# Fitting an antibody to a protein-glutamate methylesterase

An aspartate sits on a helix of this protein-glutamate methylesterase from Acidobacteriota, its negative charge set among alanines, leucines and a lysine. The starting antibody Fv reaches it with both chains and spreads onto the neighboring helices and loops.

Target sequence: MAVREAQHNDSVEPGVINIAPAGQQMTVSRSTALKTTIRLSNHPPNMLHVPSVDVLMLSVAEAFRSSAMGIILTGMGSDGALGMKAILDAGGITVGQDAASCTVYGMPRTCAERGILQRVVPLERIPEQVLIATCYRRRA

Starting design: VH: QVQLTESGPGLVAPSQSLSITCTVSGFSLTGLNLHWVRQPPGKGLEWLVVILGFDNKIYNSALKSRLSISKDNSKSQVFLKMNSLQTDDTAMYYCARIGFDSYWGQGTTLTVSS VL: DIELTQSPATLSVTPGDSVSLSCRASQSIGKNVHWYQQKSHESPRLLIKYASTRESGIPSRFSGSGSGTDFTLSINSVETEDFGMYFCQQNLFWPETFGGGTKLEIK

A model of the two together, with the target as the first chain:
Amino acid sequence: MAVREAQHNDSVEPGVINIAPAGQQMTVSRSTALKTTIRLSNHPPNMLHVPSVDVLMLSVAEAFRSSAMGIILTGMGSDGALGMKAILDAGGITVGQDAASCTVYGMPRTCAERGILQRVVPLERIPEQVLIATCYRRRA
Amino acid sequence: QVQLTESGPGLVAPSQSLSITCTVSGFSLTGLNLHWVRQPPGKGLEWLVVILGFDNKIYNSALKSRLSISKDNSKSQVFLKMNSLQTDDTAMYYCARIGFDSYWGQGTTLTVSS
Amino acid sequence: DIELTQSPATLSVTPGDSVSLSCRASQSIGKNVHWYQQKSHESPRLLIKYASTRESGIPSRFSGSGSGTDFTLSINSVETEDFGMYFCQQNLFWPETFGGGTKLEIK
């Protein structure tokens, strides 16, 4: 897996991890059935979190629908709860980190208490969830 | 194209049980979130239950003791069962895919009457 | 359960009028409000999702706004095919709930 800090107008490609730059919102936009593009911007304005998990996840739900997987890890507040719900609504997979492995059980707790996580696992089991989801999609 | 089709008994006596089938075509039932919603005549919509793609089930708590949902992926069918019917269970019953896209069946009418 | 209160219960209008329909939630639901149209003897049809996002194929005269507890569906220049029932729905908390509806009818 290649890892990079995302740039505006990068294509979303298999085998690449894109990291949102600090100070900018990152979204994805599907332009064709075969092309999805990363957008970096300062919109929406006046957000508490930049980058915001909710902003990214909502765009992923729209672009990838049932092919999306959302994973919420240790963090403060409730950013990601709206985005994770959108991924669930779209028919995607929703996974959260359990309380015992969280440094701060804020964001995953909000999702778990709202009943929107299909799986709740320790941090060390999160990579396994990604592998399982990838094998499901390839087998289908 | 996606189609959802409800089928049910039409008329049922009080205290009996309801079984309604939703048949799905044009769409894989695997990974599908499918909802049941009812609408009494001339009234609003009441959400009943969802079955999620990994068979997680969420019931309306007011009705949970009387409801069950199940599916058969090989037949592309989802089943709603409701026990202990009363006259105020009279309604149009819809199966629906709700969320980012929206597909509703035409509905099936249930009348609960002695 | 989250109660959604829609007002007014009935709007009587002439084609060409612009209208606003209100949906108020009993507690904050962020932007997790969706708007449906239902014509007589038909299934509900999604118009607006997540408070303000128009569903594909929905005319631009429909728009939505709001967040938290107060939400509005606006119809600019009502057309004859727009008459019917309008429902708001929330899906942030289980159980999902619907408002009681607003009837849009011809004056």
């Amino acid at each position: 897996m290649a890892v990079r800090e995302a740039q505006h107008n990068d294509s979303v490609e298999p085998g690449v991890i894109n990291i949102a730059p600090a100070g900018q919102q990152m979204t994805v936009s599907r332009s064709t059935a075969l092309k999805t593009t990363i957008r970096l911007s300062n919109h929406p304005p006046n957000m508490l979190h930049v980058p915001s998990v909710d902003v990214l996840m909502l765009s992923v739900a729209e672009a990838f629908r049932s092919s999306a997987m959302g994973i919420i890890l240790t963090g403060m507040g409730s950013d990601g709860a709206l985005g994770m719900k959108a991924i669930l609504d779209a028919g995607g997979i929703t996974v959260g980190q359990d309380a015992a492995s969280c440094t701060v059980y804020g964001m995953p707790r909000t999702c778990a208490e709202r009943g929107i996580l299909q799986r709740v696992v320790p941090l060390e089991r999160i990579p396994e969830q990604v592998l399982i989801a990838t094998c499901y999609r390839r087998r289908a | 194209q996606v189609q959802l089709t409800e089928s049910g008994p039409g008329l049922v006596a009080p205290s009996q049980s309801l079984s309604i089938t939703c048949t799905v075509s044009g769409f894989s039932l695997t990974g599908l979130n499918l909802h049941w919603v009812r609408q009494p005549p001339g009234k609003g919509l009441e959400w009943l239950v969802v079955i999620l793609g990994f068979d997680n089930k969420i019931y309306n708590s007011a009705l949970k003791s009387r409801l069950s949902i199940s599916k058969d992926n090989s037949k592309s069918q989802v089943f709603l069962k409701m026990n202990s019917l009363q006259t105020d269970d009279t309604a149009m019953y819809y199966c629906a895919r709700i969320g980012f896209d929206s597909y509703w069946g035409q509905g099936t009418t249930l009348t609960v009457s002695s | 359960d989250i109660e959604l209160t829609q007002s007014p219960a009935t709007l009587s209008v002439t084609p060409g009028d612009s209208v606003s329909l209100s949906c108020r939630a009993s507690q904050s639901i962020g932007k997790n409000v969706h708007w449906y149209q239902q014509k007589s003897h038909e299934s509900p049809r999604l118009l607006i999702k997540y408070a303000s996002t128009r569903e594909s194929g929905i005319p631009s005269r429909f728009s939505g706004s709001g967040s938290g507890t107060d939400f509005t569906l606006s119809i600019n220049s009502v057309e004859t095919e727009d008459f019917g029932m309008y429902f708001c729905q929330q899906n942030l908390f289980w159980p999902e709930t619907f408002g009681g509806g607003t009837k849009l009818e011809i004056k």

All structures and binding outcomes here are a model's predictions, computed rather than measured. Binder residues always carry VH or VL, and the rest belong to the target. Numbering is sequential along each chain.

That aspartate is D89. At the start it forms hydrogen bonds with VL Y50 and VL N91, while VH F100 lies across A61, E62, R65, A86, D89 and A90. VH L52 rests on L88, VL L92 meets L82, and VL W94 bonds to the backbone of R114 and G115. Each trial modifies the running best and is compared with it.

## Around D89 and the alanine patch

What does VH F100Y + VL L92F do? The design ranks about the same, so the start remains the running best. Tyrosine adds a hydroxyl to the ring and covers the same target residues as phenylalanine, while VL F92 trades the leucine's contact with L82 for one with R114.

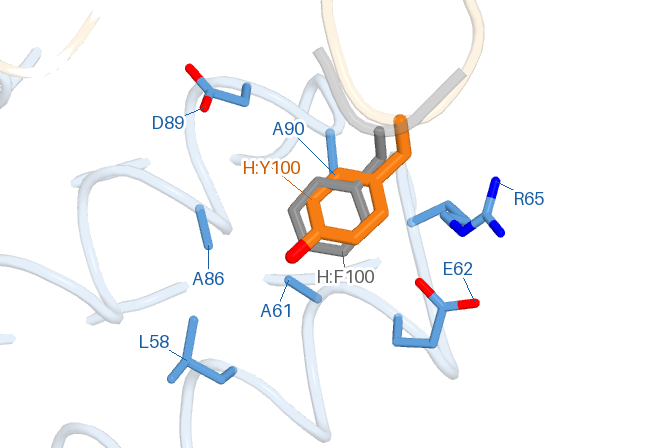
VH F100Y beside A61, R65, D89 and A90, with the old side chain gray, the new one orange and target residues blue. Throughout, dashed lines are the polar contacts of just the one model drawn; a bond that most other predictions lack is treated as absent in the text.

How about VH F54Y + VL Y50L + VL L92F + VL F93Y? This variant ranks far lower and is dropped. It has no reliable placement on the target, so its contacts are unknown. Leucine cannot supply the hydrogen bond that VL Y50 gives D89, which is a plausible cost, though any of the four substitutions could contribute.

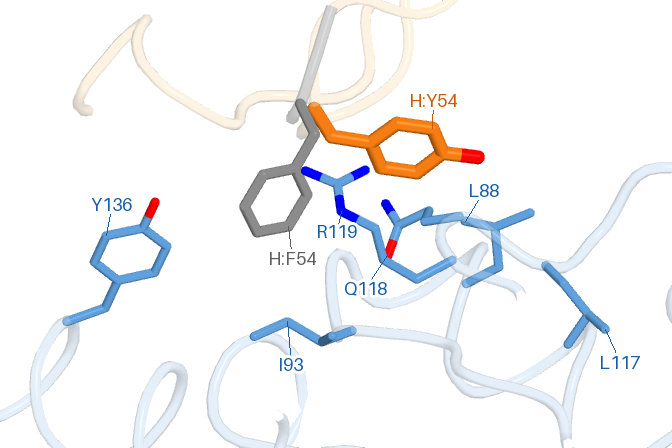
VH F54Y, laid onto the earlier design's pose, near L88, I93 and Q118.

What happens with VH I98L + VH F100Y + VL N91G? Predicted affinity is higher, and this becomes the running best. VH L98 only grazes D89, as the isoleucine did, and VH Y100 keeps the ring's contacts apart from D89. VL G91 gives up the asparagine's hydrogen bond to D89 but retains the backbone bond to K85. That lysine also gains packing from VL L92 and a salt bridge with VL E96, perhaps because removing a side chain lets the loop settle around it.

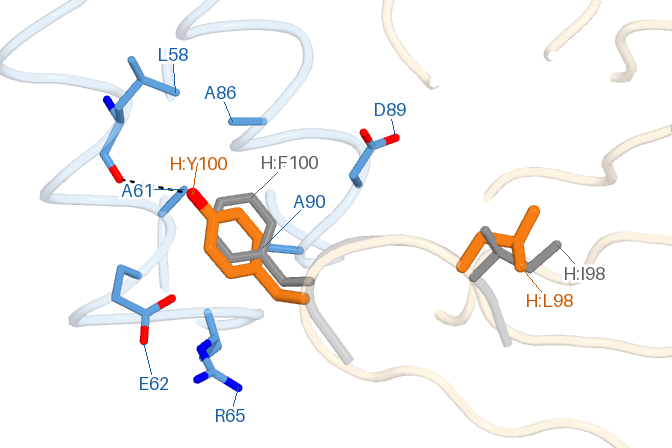
VH F100Y and VH I98L with A61, R65, A86, D89 and A90.

## The flanks of the D89 helix

Does VH I58Q + VL G30S change the picture? The ranking is essentially unchanged, and neither substitution is kept. Both positions begin at the fringe of the interface. VH Q58 now bonds to the G115 backbone, VL S30 rests against L82, and VH N56 reaches Q118, yet these added contacts bring no clear gain.

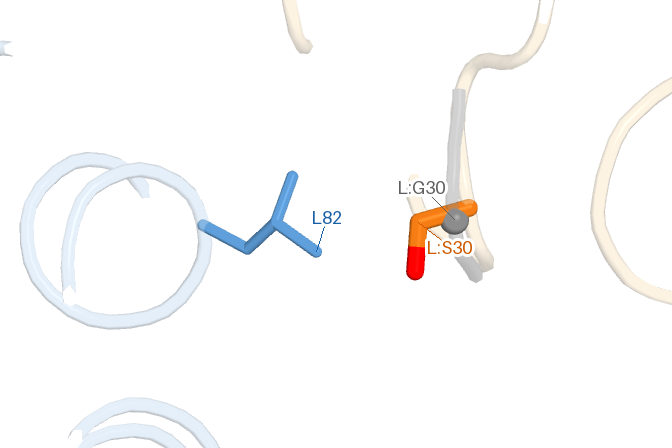
VL G30S next to L82.

What comes of VH L52I + VL N32K? It is a far poorer predicted binder and is set aside, with no trustworthy pose to inspect. Isoleucine branches closer to the backbone than leucine, which could spoil the fit against L88. The new lysine puts a long, positive side chain where VL N32 skims both K85 and D89.

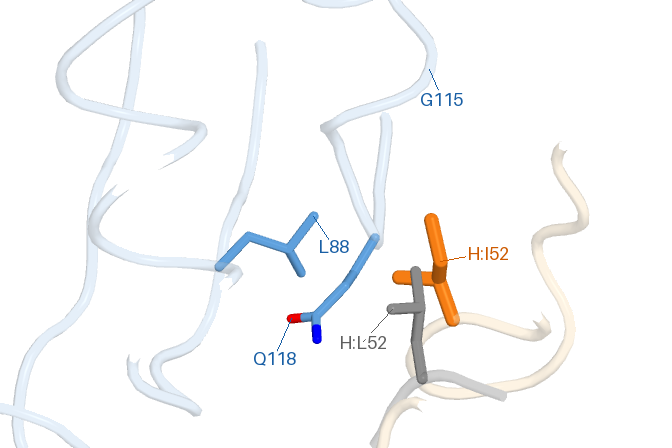
VH L52I with L88, G115 and Q118.

And VH G53P + VH R97L + VL N32D? This also ranks far lower and is discarded, its pose unresolved. The original residues make only glancing contact with the target, so their contacts explain little. Proline may distort its loop, losing the arginine may unsettle the base of CDR-H3, and VL D32 may repel D89.

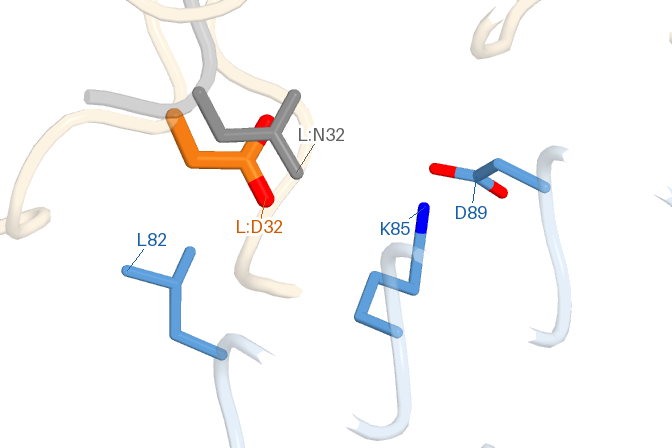
VL N32D near L82, K85 and D89.

How does VH Y100S + VL Y50H fare? It underperforms by a wide margin in silico, leaving the running best in place. No dependable pose emerges, but both tyrosines had clear roles: VH Y100 covered the alanine patch of A61, A86 and A90, and VL Y50 touched A86 and bonded to D89. Serine is probably too small for the first job, and histidine may be too short for the second.

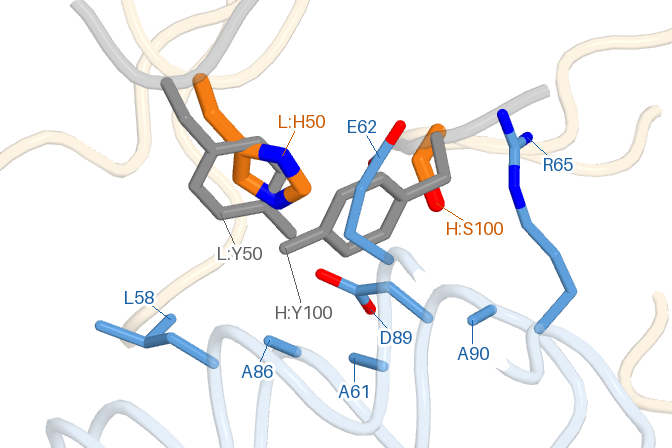
VH Y100S and VL Y50H with A61, A86, D89 and A90.

What about VH G99I + VL G30S? The pair ranks higher and is carried forward. The substituted residues do not show why: VH I99 has no consistent target contact, and VL S30 only brushes L82, much as glycine did. Elsewhere, VH N33 gains a bond to the D89 backbone, VH Y100 shifts its packing from E62 to D89, and VL N32 meets L82. Meanwhile VL Y50 loses its bond to D89 and VL L92 leaves K85. Replacing flexible glycines may help by steadying the loops.

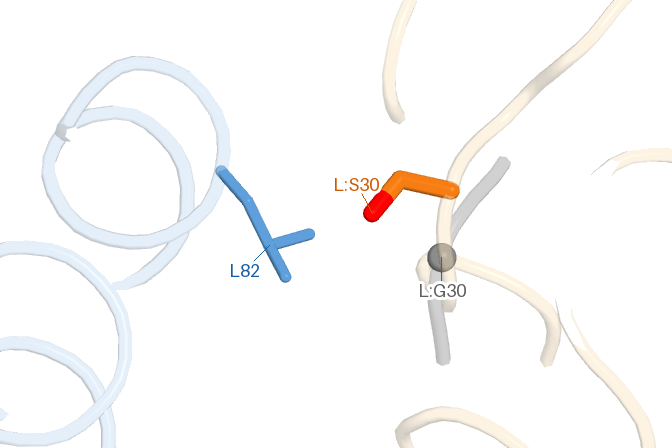
VL G30S alongside L82.

## CDR-H3 and the R65 edge

What is the effect of VH N33D + VH Y100F + VH D101N + VL L92I? Predicted affinity is lower, so none is kept. VH F100 and VL I92 preserve their predecessors' contacts, which points suspicion at the charge changes. VH N33 bonded to the backbone of L88 and D89, whereas VH D33 lacks the amide donor and brings a negative charge close to D89. Neutral VH N101 forfeits the salt bridge with R65.

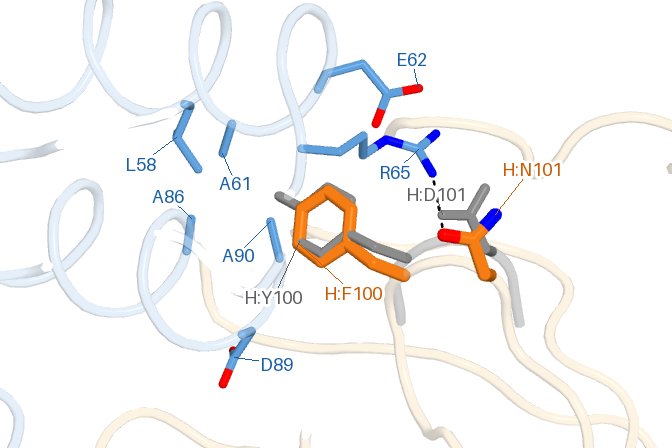
VH Y100F and VH D101N near A61, R65, D89 and A90.

Where does VH D101E + VL Y50S + VL L92V land? It ranks far below the running best and is dropped, without a credible pose. Before the change, VL Y50 spans L58, L82 and A86, and VL L92 touches L82 and R114. Shrinking both probably uncovers this largely hydrophobic surface, while glutamate may alter the geometry of the R65 salt bridge.

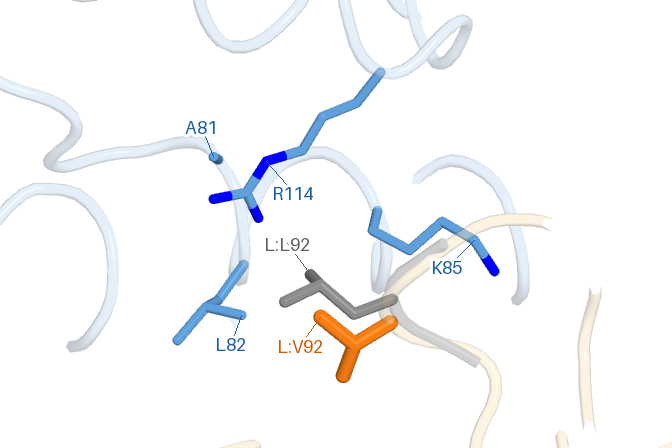
VL L92V with A81, L82, K85 and R114.

What follows from VH L52Y + VH Y100K? The result is a much poorer predicted binder and is not retained. VH Y52 stays on L88 and adds a hydrogen bond to D89, but the antibody shifts position. VH K100 lies against S66, away from the alanine patch, and the VH D101 salt bridge to R65 disappears. A flexible, charged side chain seems ill suited to replacing a ring on small nonpolar residues, though the bulkier VH Y52 could also drive the shift.

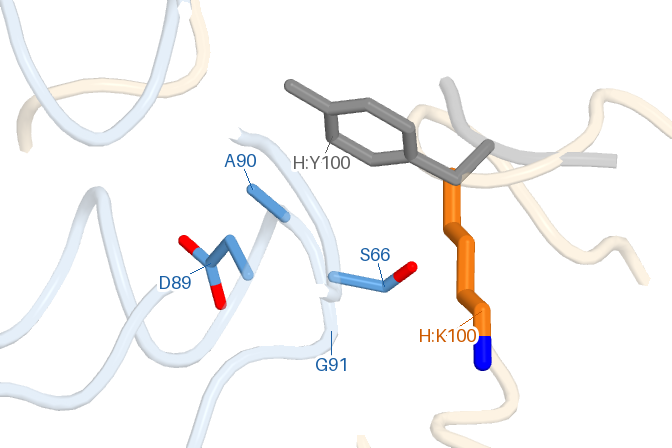
VH Y100K near S66, D89, A90 and G91, with the old binder laid onto the new pose.

How does VH Y100H + VH D101E compare? Its predicted affinity is far lower, and the running best stands. VH H100 still reaches A61, D89 and A90 but no longer R65 or A86, and VL Y50 also loses A86. VH E101 keeps the salt bridge to R65, so that pairing alone is not enough. Thinner coverage by the smaller, more polar ring is one reasonable explanation.

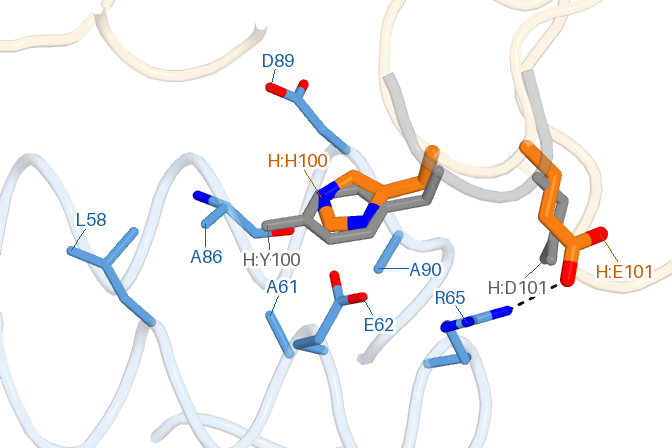
VH Y100H and VH D101E beside A61, R65, A86 and D89.

## The rims at Q118 and R114

What does VH F54M + VL G91Y + VL L92D bring? It underperforms in silico and is left behind. VH M54 extends from I93 to Q118 and R119, VL Y91 keeps the backbone bond to K85, and VL D92 swaps packing on L82 and R114 for a salt bridge and backbone bond with R114. However, VL N32 leaves L82, VL Y50 leaves L58, and VL K49 loses its salt bridge with E62. Those losses may outweigh the new contacts.

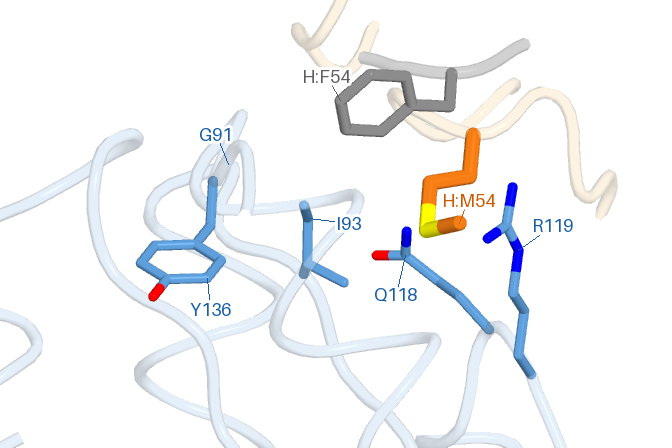
VH F54M among I93, Q118 and R119.

What about VH G31N + VH G53N + VL K31L + VL L92F? This is a better predicted binder and becomes the running best. Where glycine had no lasting contact, VH N53 bonds to the backbone of G91 and G92, which lack side chains to obstruct an amide. VL L31 settles against L82, which the lysine only skimmed, and VL F92 adds A81 to the leucine's contacts. VH N31 stays peripheral. VL Y50 regains its D89 bond as VH N33 loses its own, and VH F54 moves from I93 to L88. Both backbone bonding and hydrophobic coverage could contribute, and the trial cannot separate them.

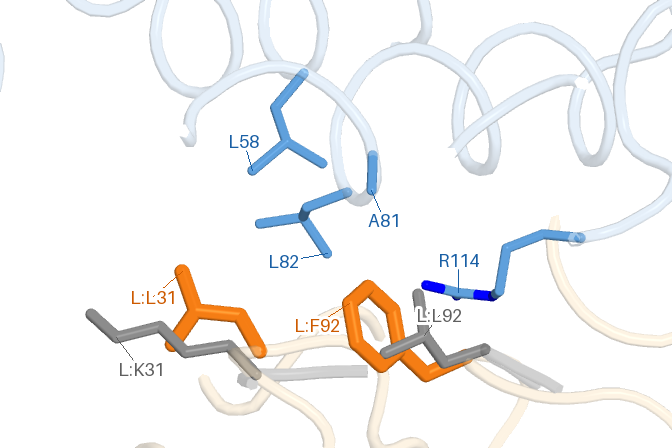
VL L92F and VL K31L with L58, A81, L82 and R114.

Does VH F54L + VL S30D + VL N32A move the ranking? It stays about level, so the running best is unchanged. VH L54 keeps Q118 and exchanges L88 for I93. VL D30 still touches L82 but approaches the like charge of the target's D54, and VL A32 retains only a faint contact with L82. New hydrogen bonds from VH N53 to Q118 and from VL Y50 to the A86 backbone may offset any cost.

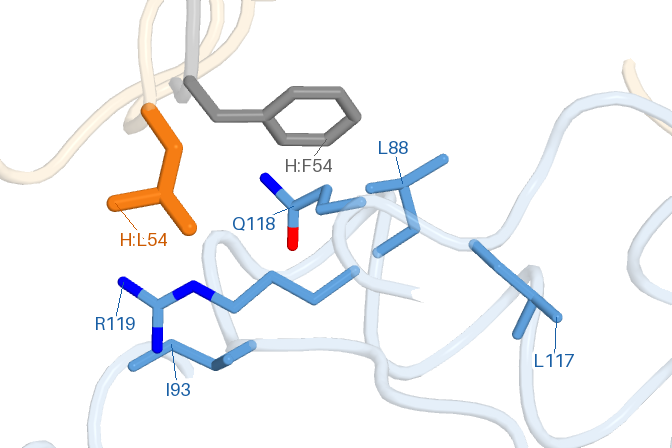
VH F54L near L88, I93 and Q118.

And VH F54L + VL N32A + VL W94Y? Predicted affinity is again about the same, and the variant is not adopted. The first two substitutions behave as before, and VH N53 again bonds to Q118. VL Y94 stays against K85 but loses the tryptophan's bonds to the R114 and G115 backbone, suggesting that these are dispensable or compensated here.

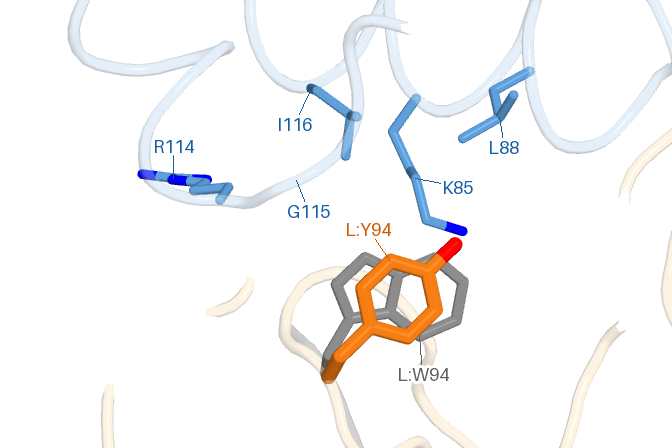
VL W94Y beside K85, R114 and G115.

## The whole interface

The best design overall comes from the fourteenth trial and ranks far higher than the start, with a confidently predicted interface. It carries VH G31N + G53N + I98L + G99I + F100Y and VL G30S + K31L + N91G + L92F.

Final design: VH: QVQLTESGPGLVAPSQSLSITCTVSGFSLTNLNLHWVRQPPGKGLEWLVVILNFDNKIYNSALKSRLSISKDNSKSQVFLKMNSLQTDDTAMYYCARLIYDSYWGQGTTLTVSS VL: DIELTQSPATLSVTPGDSVSLSCRASQSISLNVHWYQQKSHESPRLLIKYASTRESGIPSRFSGSGSGTDFTLSINSVETEDFGMYFCQQGFFWPETFGGGTKLEIK

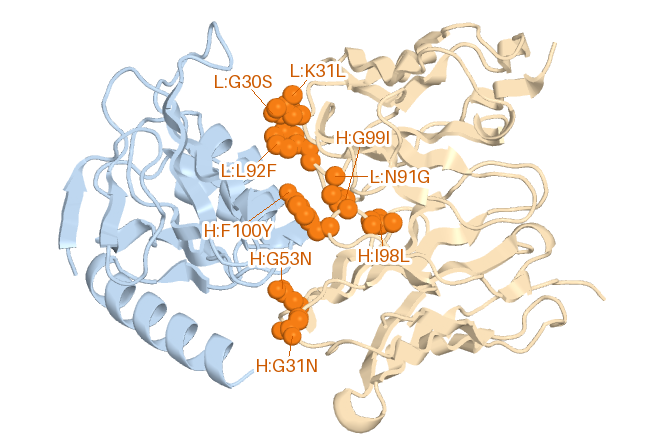
The final complex, with the target pale blue, the binder pale orange and side chains that differ from the start as orange spheres.

Because every trial combines substitutions, preferences at single positions are inferences. At the center, the predictions favor large aromatic rings: tyrosine or phenylalanine at VH 100 over the alanine patch, and tyrosine at VL 50, which covers L58, L82 and A86 while bonding to D89. They also favor nonpolar side chains on the target's leucines, with VH L52 on L88 and VL L31 and VL F92 around L82.

Around this core, the favored design offers amides to exposed backbone, through VH N33 at L88 and VH N53 at G91 and G92. Its acids meet the target's bases, VH D101 pairing with R65 and VL E96 with K85, and glycine suffices at VL 91, where the backbone makes the bond. There appears to be room for leucine at VH 54, alanine at VL 32 and tyrosine at VL 94.

The predictions disfavor designs that put serine, histidine or lysine at VH 100, shrink VL Y50, replace VH L52 or VH D101, or bring charge near D89 through VH 33 or VL 32. Extra contacts on the rim do not reliably raise the ranking, so the predictions favor keeping the central helix well covered before reaching outward.